Changing a minibinder against a rotifer mannanase

The target is mannan endo-1,4-beta-mannosidase from Bdelloidea, possibly a single domain of it.

Target sequence: MFVGTNFWYGANLGSNGTGGNRVRLVRELDHLHALGVNNLRVQAGSEGPDTEPWRIVPSMQPSPGMYNVDVLDGLDFLLYEMGKRQMRAVMCLNNFWQWSGGFAQYVAWANGTAITIPYPGSYEQFEVFSAQFYSLTEATELFDNHIRFLLARTNRYTNVPYTNDTTIIY

Starting binder: MEIIETDDKVTYIFEFDDKEFTLVIDKKTQDATLSVEGKTFYITPLQSYEDGKYSSPSFTVDKDGKIELNEKDFEGVLLR

Every structure and binding outcome here comes from a computational prediction, not from observation.

Trial 1. Q: Binder Lys39 grazes target Asp50, and binder Asp73 brushes several target residues, including Ser63, Pro64 and Trp109. What does K39R + D73F do? A: Predicted affinity rises, and this design becomes the template. Arg39 finds no steady partner, while Phe73 rests against target Pro64 and Trp109 and makes a backbone hydrogen bond to Ser63. Those rings probably suit an aromatic neighbor better than a carboxylate, though neither change is tested alone.

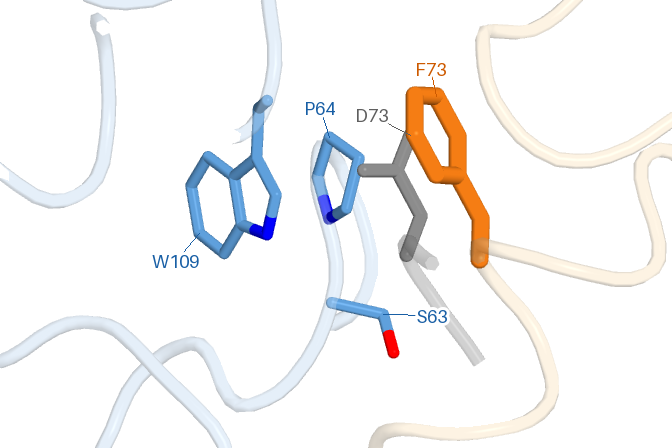
D73F beside target Ser63, Pro64 and Trp109, with the old side chain gray, the new one orange and target residues blue. The close-ups each come from a single predicted structure, whose polar contacts are dashed; the discussion ignores those that don't recur across predictions.

Trial 2. Q: Binder Ser58 lies against target Met66, while binder Glu75 has no lasting contact. How does S58A + E75N fare? A: It comes out far behind in the prediction, with no reliable binding position. Removing a hydroxyl and a charge may disturb the binder's loops, but the old contacts do not explain so large a loss.

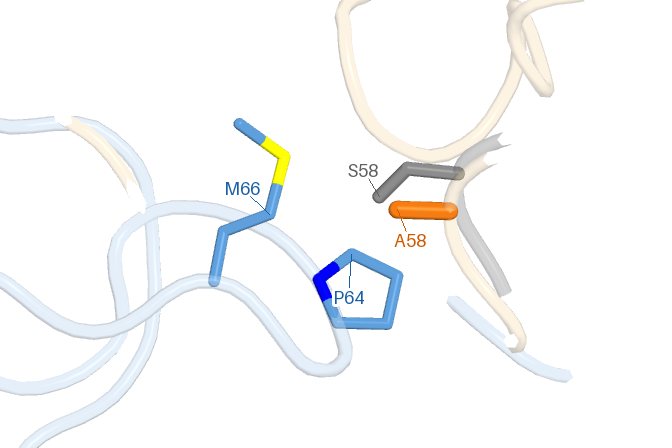
S58A with target Pro64 and Met66.

Trial 3. Q: Binder Phe41 covers target Pro62, Tyr67 and Asn68, and binder Gly76 skims target Pro49, Pro62 and Ser63. What about F41I + G76T? A: Predicted affinity falls sharply, and the binder cannot be placed with confidence. Isoleucine lacks the ring's broad face, and threonine restricts a loop that may need glycine's flexibility. Either could be responsible.

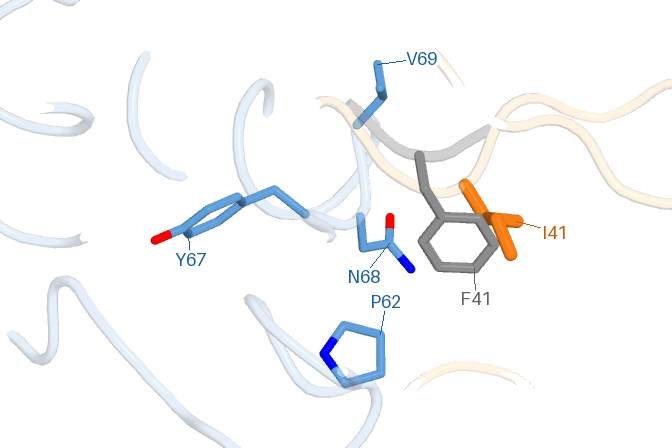
F41I with target Pro62, Tyr67, Asn68 and Val69.

Trial 4. Q: F41W + F73L replaces that same Phe41, along with the binder ring resting on target Pro64 and Trp109. What happens? A: The pair is computed to be unfavorable. Trp41 keeps the old partners and adds target Met66, Leu73 retains its predecessor's contacts, and binder Leu46 reaches target Pro64, Gly65 and Asn145. The contacts therefore leave the loss unexplained, although the new shapes may fit less snugly.

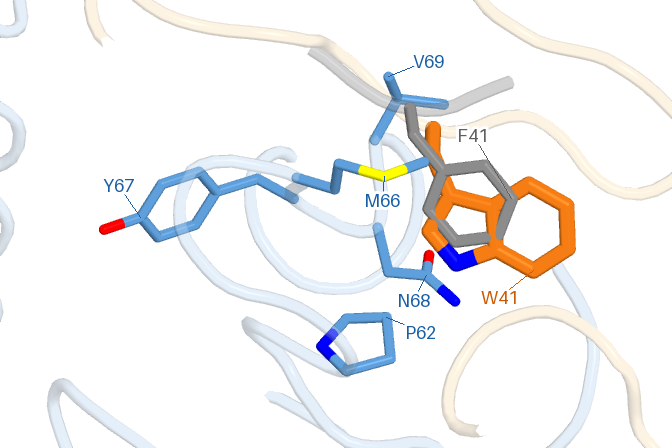
F41W with target Pro62, Met66, Tyr67, Asn68 and Val69.

Trial 5. Q: With binder Phe41 still on target Pro62, Tyr67 and Asn68, and binder Leu79 just reaching target Thr51, what comes of F41Y + L79N? A: It comes out ahead in the prediction and takes over as the template. Tyr41 adds target Met66 to the ring's partners, while Asn79 stays marginal. Binder Tyr42 gains target Val69 and Leu72, and binder Pro57 gains target Gly65. The whole interface may be seated more closely, but the credit cannot be divided between the changes.

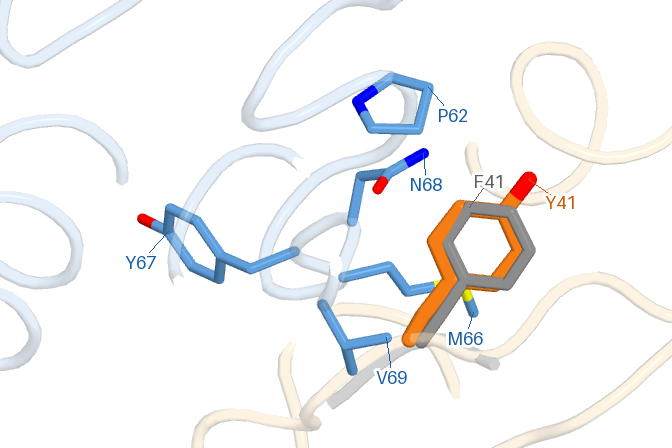
F41Y with target Pro62, Met66, Tyr67, Asn68 and Val69.

Trial 6. Q: Binder Thr44 hydrogen-bonds to the backbone of target Gly65 and nestles against Gly65, Tyr67 and Phe149, while binder Glu75 now touches target Ile115. How does T44R + E75H compare? A: Predicted affinity falls. Arg44 keeps only Phe149, His75 meets target Pro49, and binder Tyr42 loses target Val69. A long, charged side chain probably sits poorly beside these aromatic rings, though His75 may contribute.

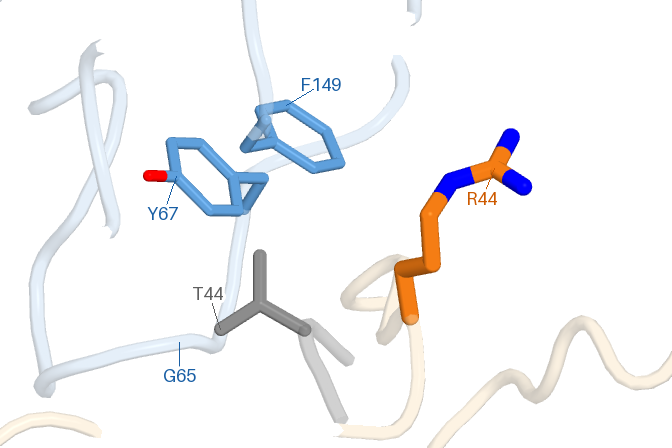
T44R with target Gly65, Tyr67 and Phe149.

Trial 7. Q: Binder Leu34 touches target Met66, and binder Thr40 lies against target Val69, joined to it by a backbone hydrogen bond. What is the effect of L34K + T40F? A: It is computed to be strongly unfavorable, and no dependable complex emerges. Lysine brings a charge to a nonpolar contact, while phenylalanine may crowd the paired backbones.

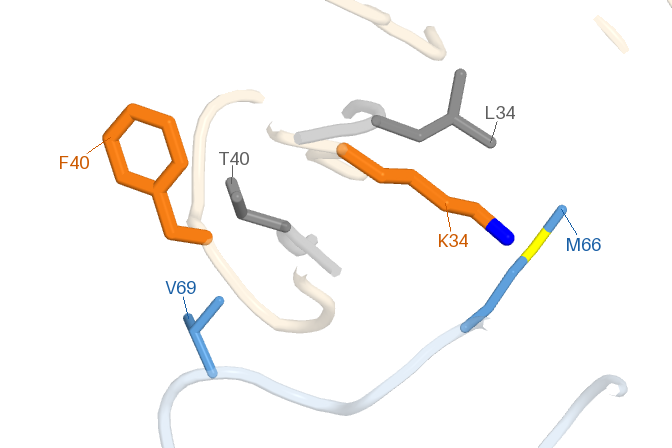
T40F and L34K with target Met66 and Val69.

Trial 8. Q: Binder Tyr41 spans target Pro62, Met66, Tyr67 and Asn68, and binder Ile43 also touches Met66. Where does Y41F + I43R land? A: Far behind in the prediction, with its placement uncertain. Earlier templates bind in the model with Phe41, so suspicion falls mainly on Arg43, which swaps a hydrophobic partner of Met66 for a charged one.

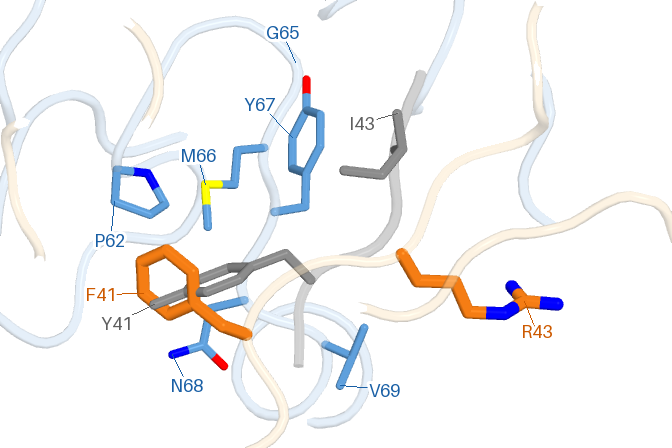
Y41F and I43R with target Pro62, Gly65, Met66, Tyr67, Asn68 and Val69.

Trial 9. Q: L34Y + E75V changes the binder's leucine on target Met66 and its glutamate on target Ile115. What follows? A: Predicted affinity drops steeply, leaving no trustworthy arrangement of the two proteins. Tyrosine may be too bulky where leucine fits. However, every variant at binder position 75 has also lost ground, so the cause remains open.

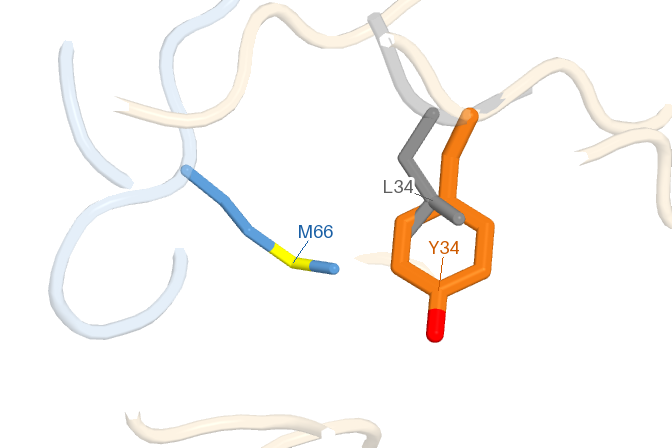
L34Y with target Met66.

Trial 10. Q: Binder Leu46 and Arg80 only brush the target, at Asn145 and Thr51 respectively. What does L46F + R80E bring? A: The variant comes out well behind in the prediction and has no clear binding position. Such light contacts offer little explanation, though the added bulk or the charge reversal could affect the binder's own shape.

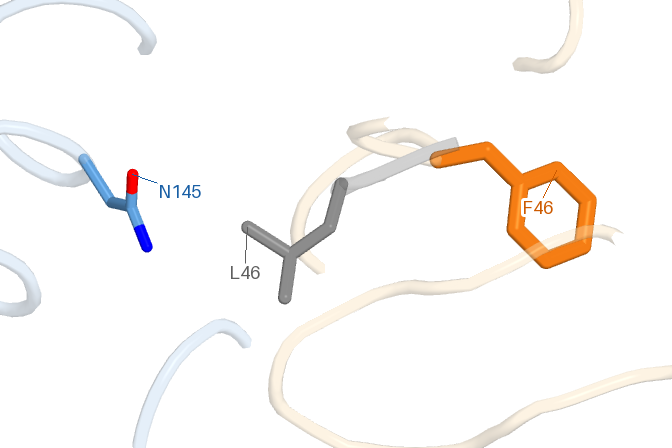
L46F with target Asn145.

Trial 11. Q: Binder Phe59 and Phe74 both press on target Met66. How does the model respond to F59Y + F74A? A: The pair is computed to be highly unfavorable, and the binder is no longer reliably docked. Methionine packs well against aromatic rings, so deleting one ring and adding a hydroxyl to the other plausibly weakens the hydrophobic cluster around it.

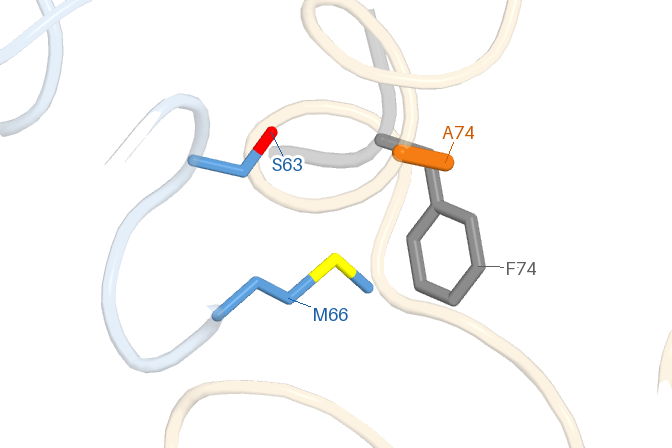
F74A with target Ser63 and Met66.

Trial 12. Q: Binder Ser58 now hydrogen-bonds to the backbone of target Pro64, and binder Val77 touches target Met66. What happens with S58F + V77Y? A: Predicted affinity falls a long way, with no convincing complex. Phenylalanine cannot supply serine's side-chain hydrogen bond, and two large rings may overfill the space beside this target loop.

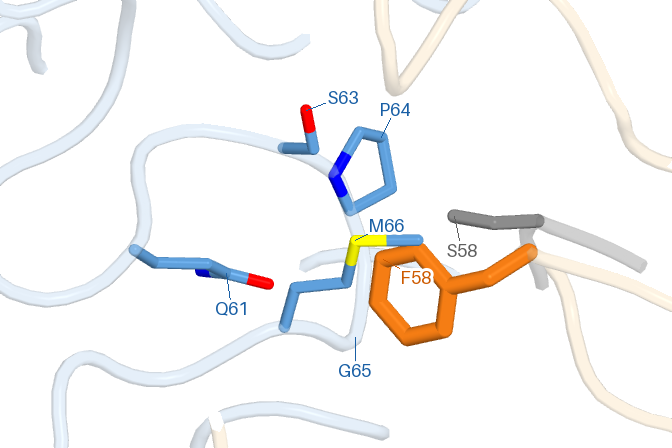
S58F with target Gln61, Ser63, Pro64, Gly65 and Met66.

Trial 13. Q: Binder Thr44 sits on target Gly65, Tyr67 and Phe149, and the backbone of binder Gly76 now hydrogen-bonds to target Ser63. What is the verdict on T44E + G76E? A: It comes out far behind in the prediction, and the model cannot settle where it binds. Like arginine before it, glutamate may be too long and charged for position 44. Losing glycine could also strain the loop at Ser63.

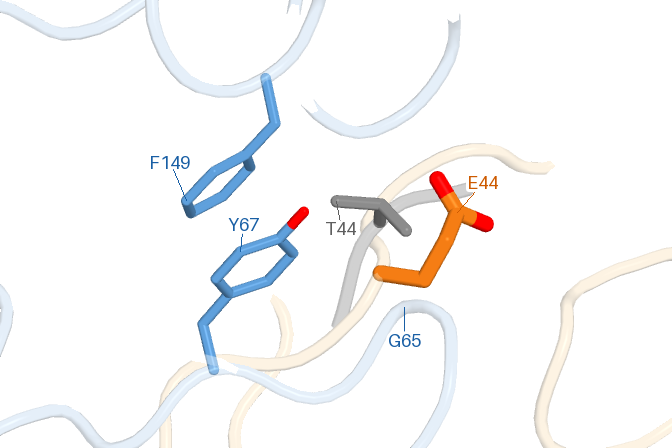
T44E with target Gly65, Tyr67 and Phe149.

Trial 14. Q: Binder Tyr41 contacts target Pro62, Met66, Tyr67 and Asn68, while binder Leu46 grazes target Asn145. How does Y41W + L46T turn out? A: Predicted affinity falls heavily. Trp41 holds Met66 and Tyr67 but loses Pro62 and Asn68, and Thr46 remains at the fringe. Both designs with Trp41 trail their templates, suggesting that the double ring fits awkwardly, although each carries a second change.

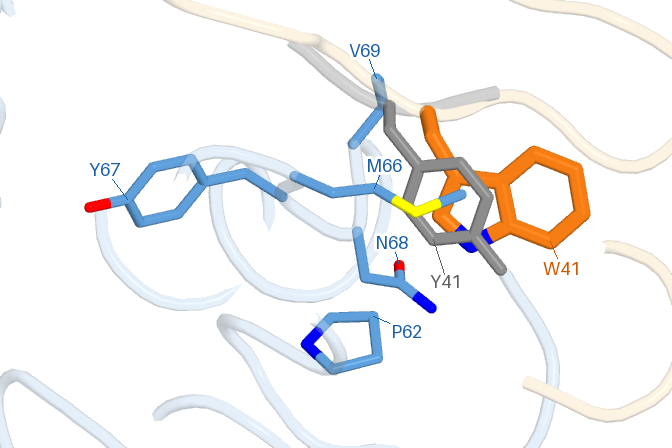
Y41W with target Pro62, Met66, Tyr67, Asn68 and Val69.

Trial 15. Q: Binder Phe73 rests on target Pro64 and Trp109, and binder Asn79 lightly touches target Thr51. What results from F73D + N79D? A: The changes are computed to be very unfavorable. Asp73 hydrogen-bonds to target Ser63 and touches Met66 but leaves Pro64 and Trp109, and Asp79 has no steady contact. The binder shifts: its Tyr41 replaces Thr40 in pairing with target Val69, and its Arg39 forms a salt bridge with target Asp70. Together with trial 1, this suggests that Phe73 is an anchor.

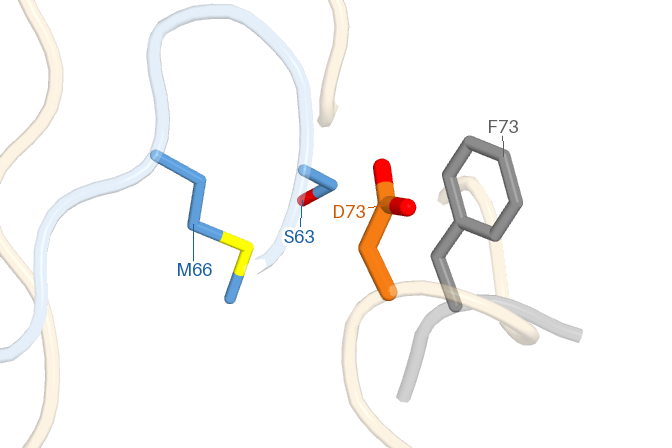
F73D with target Ser63 and Met66.

Trial 16. Q: Binder Leu46 skims target Asn145, and binder Lys72 lies against target Gly112. What does L46V + K72D do? A: It finishes far behind in the prediction, lacking a credible binding position. Aspartate shortens the reach toward Gly112 and might be repelled by nearby target Glu138. Valine could matter too, since the other replacements of Leu46 also accompany large losses.

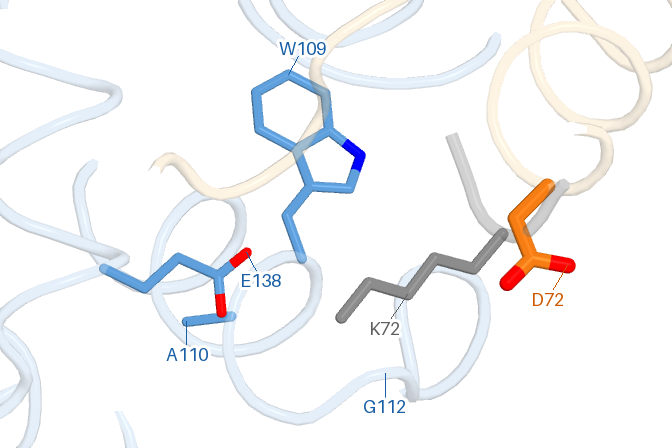
K72D with target Trp109, Ala110, Gly112 and Glu138.

Trial 17. Q: Binder Thr40 pairs with target Val69, and binder Gly76 hydrogen-bonds to target Ser63, both through the backbone. How does T40N + G76Y fare? A: Predicted affinity drops greatly. Asn40 preserves the Val69 contacts, but Tyr76 trades the Ser63 bond for contact with target Pro62. Binder Leu34 loses target Met66, and binder Tyr42 loses target Val69 and Leu72. A large side chain at 76 may lever the surfaces apart.

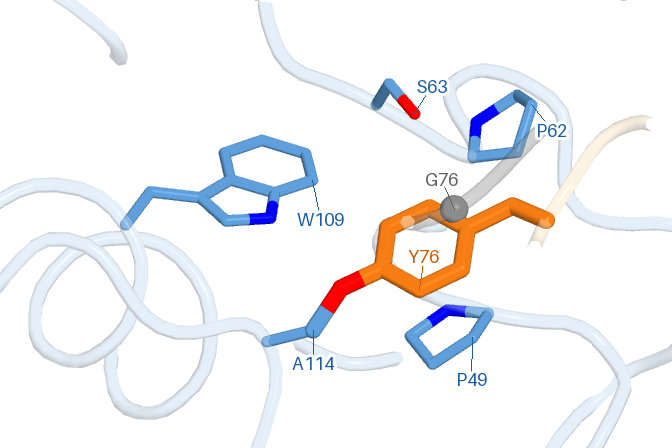
G76Y with target Pro49, Pro62, Ser63, Trp109 and Ala114.

Trial 18. Q: Binder Thr44 hydrogen-bonds to target Gly65 and touches Tyr67 and Phe149, while binder Pro57 lies on target Pro64, Gly65 and Leu142. What about T44I + P57V? A: The pair comes out ahead in the prediction and becomes the template. Val57 keeps Pro64 and Leu142, while Ile44 gives up threonine's contacts for target Met66. The binder strand appears to slide by one residue: Tyr41 now pairs with target Val69, Tyr42 moves onto target Pro62, and Pro45 occupies Thr44's former site. Hydrophobic isoleucine plausibly suits Met66 where charged residues would not, though Val57 may share the credit.

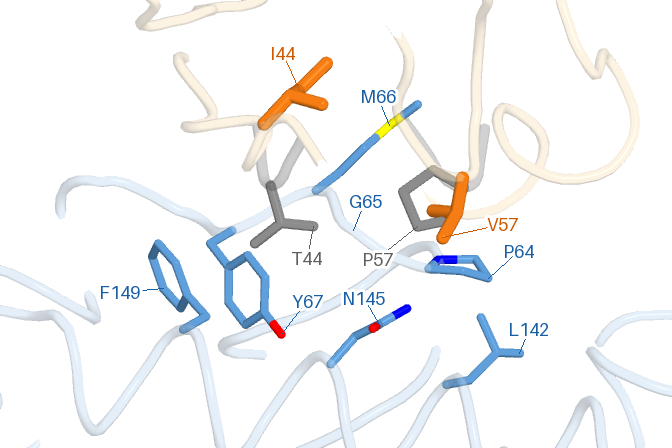
P57V and T44I with target Pro64, Gly65, Met66, Tyr67, Leu142, Asn145 and Phe149.

The best design is the one from trial 18, carrying K39R + F41Y + T44I + P57V + D73F + L79N. It comes out far ahead of the start in the prediction, with a confidently modelled interface.

Final binder: MEIIETDDKVTYIFEFDDKEFTLVIDKKTQDATLSVEGRTYYIIPLQSYEDGKYSSVSFTVDKDGKIELNEKFFEGVLNR

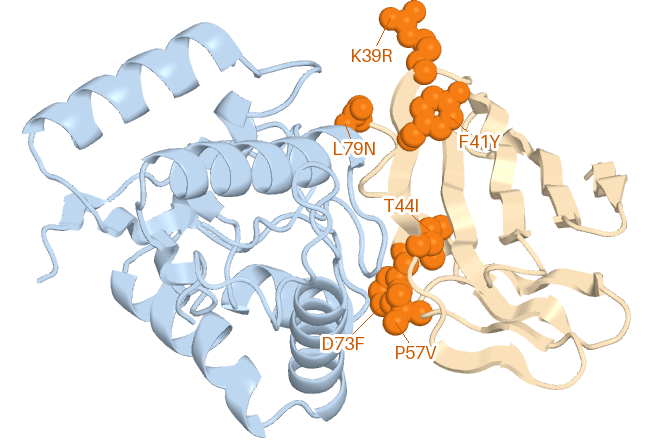
The final complex, with the target pale blue, the binder pale orange and side chains that differ from the start as orange spheres.

So what does this target want? The predictions favor a binder strand running along the target's Pro62 to Val69 stretch, with binder Tyr41 and Ile43 making backbone hydrogen bonds to Val69 and Tyr67. Binder Tyr42 lays a ring across target Pro62, Met66, Tyr67 and Asn68, while binder Ile43 and Pro45 offer nonpolar surface to target Phe149.

They also favor hydrophobic side chains around target Met66, supplied by binder Leu34, Ile44, Phe74 and Val77. Binder Phe73 provides an aromatic face for target Pro64, Trp109 and Leu142, with compact Val57 alongside. Glycine is preferred at binder position 76, whose backbone meets target Ser63, and Lys72 and Arg80 are worth keeping at the edges.

The predictions disfavor designs with charges at binder positions 34, 43, 44 or 73, tryptophan at 41, or bulky rings at 58, 76 or 77, as well as those replacing the lightly engaged Leu46 or Glu75. Because the changes all come in pairs, these preferences for individual positions remain inferences.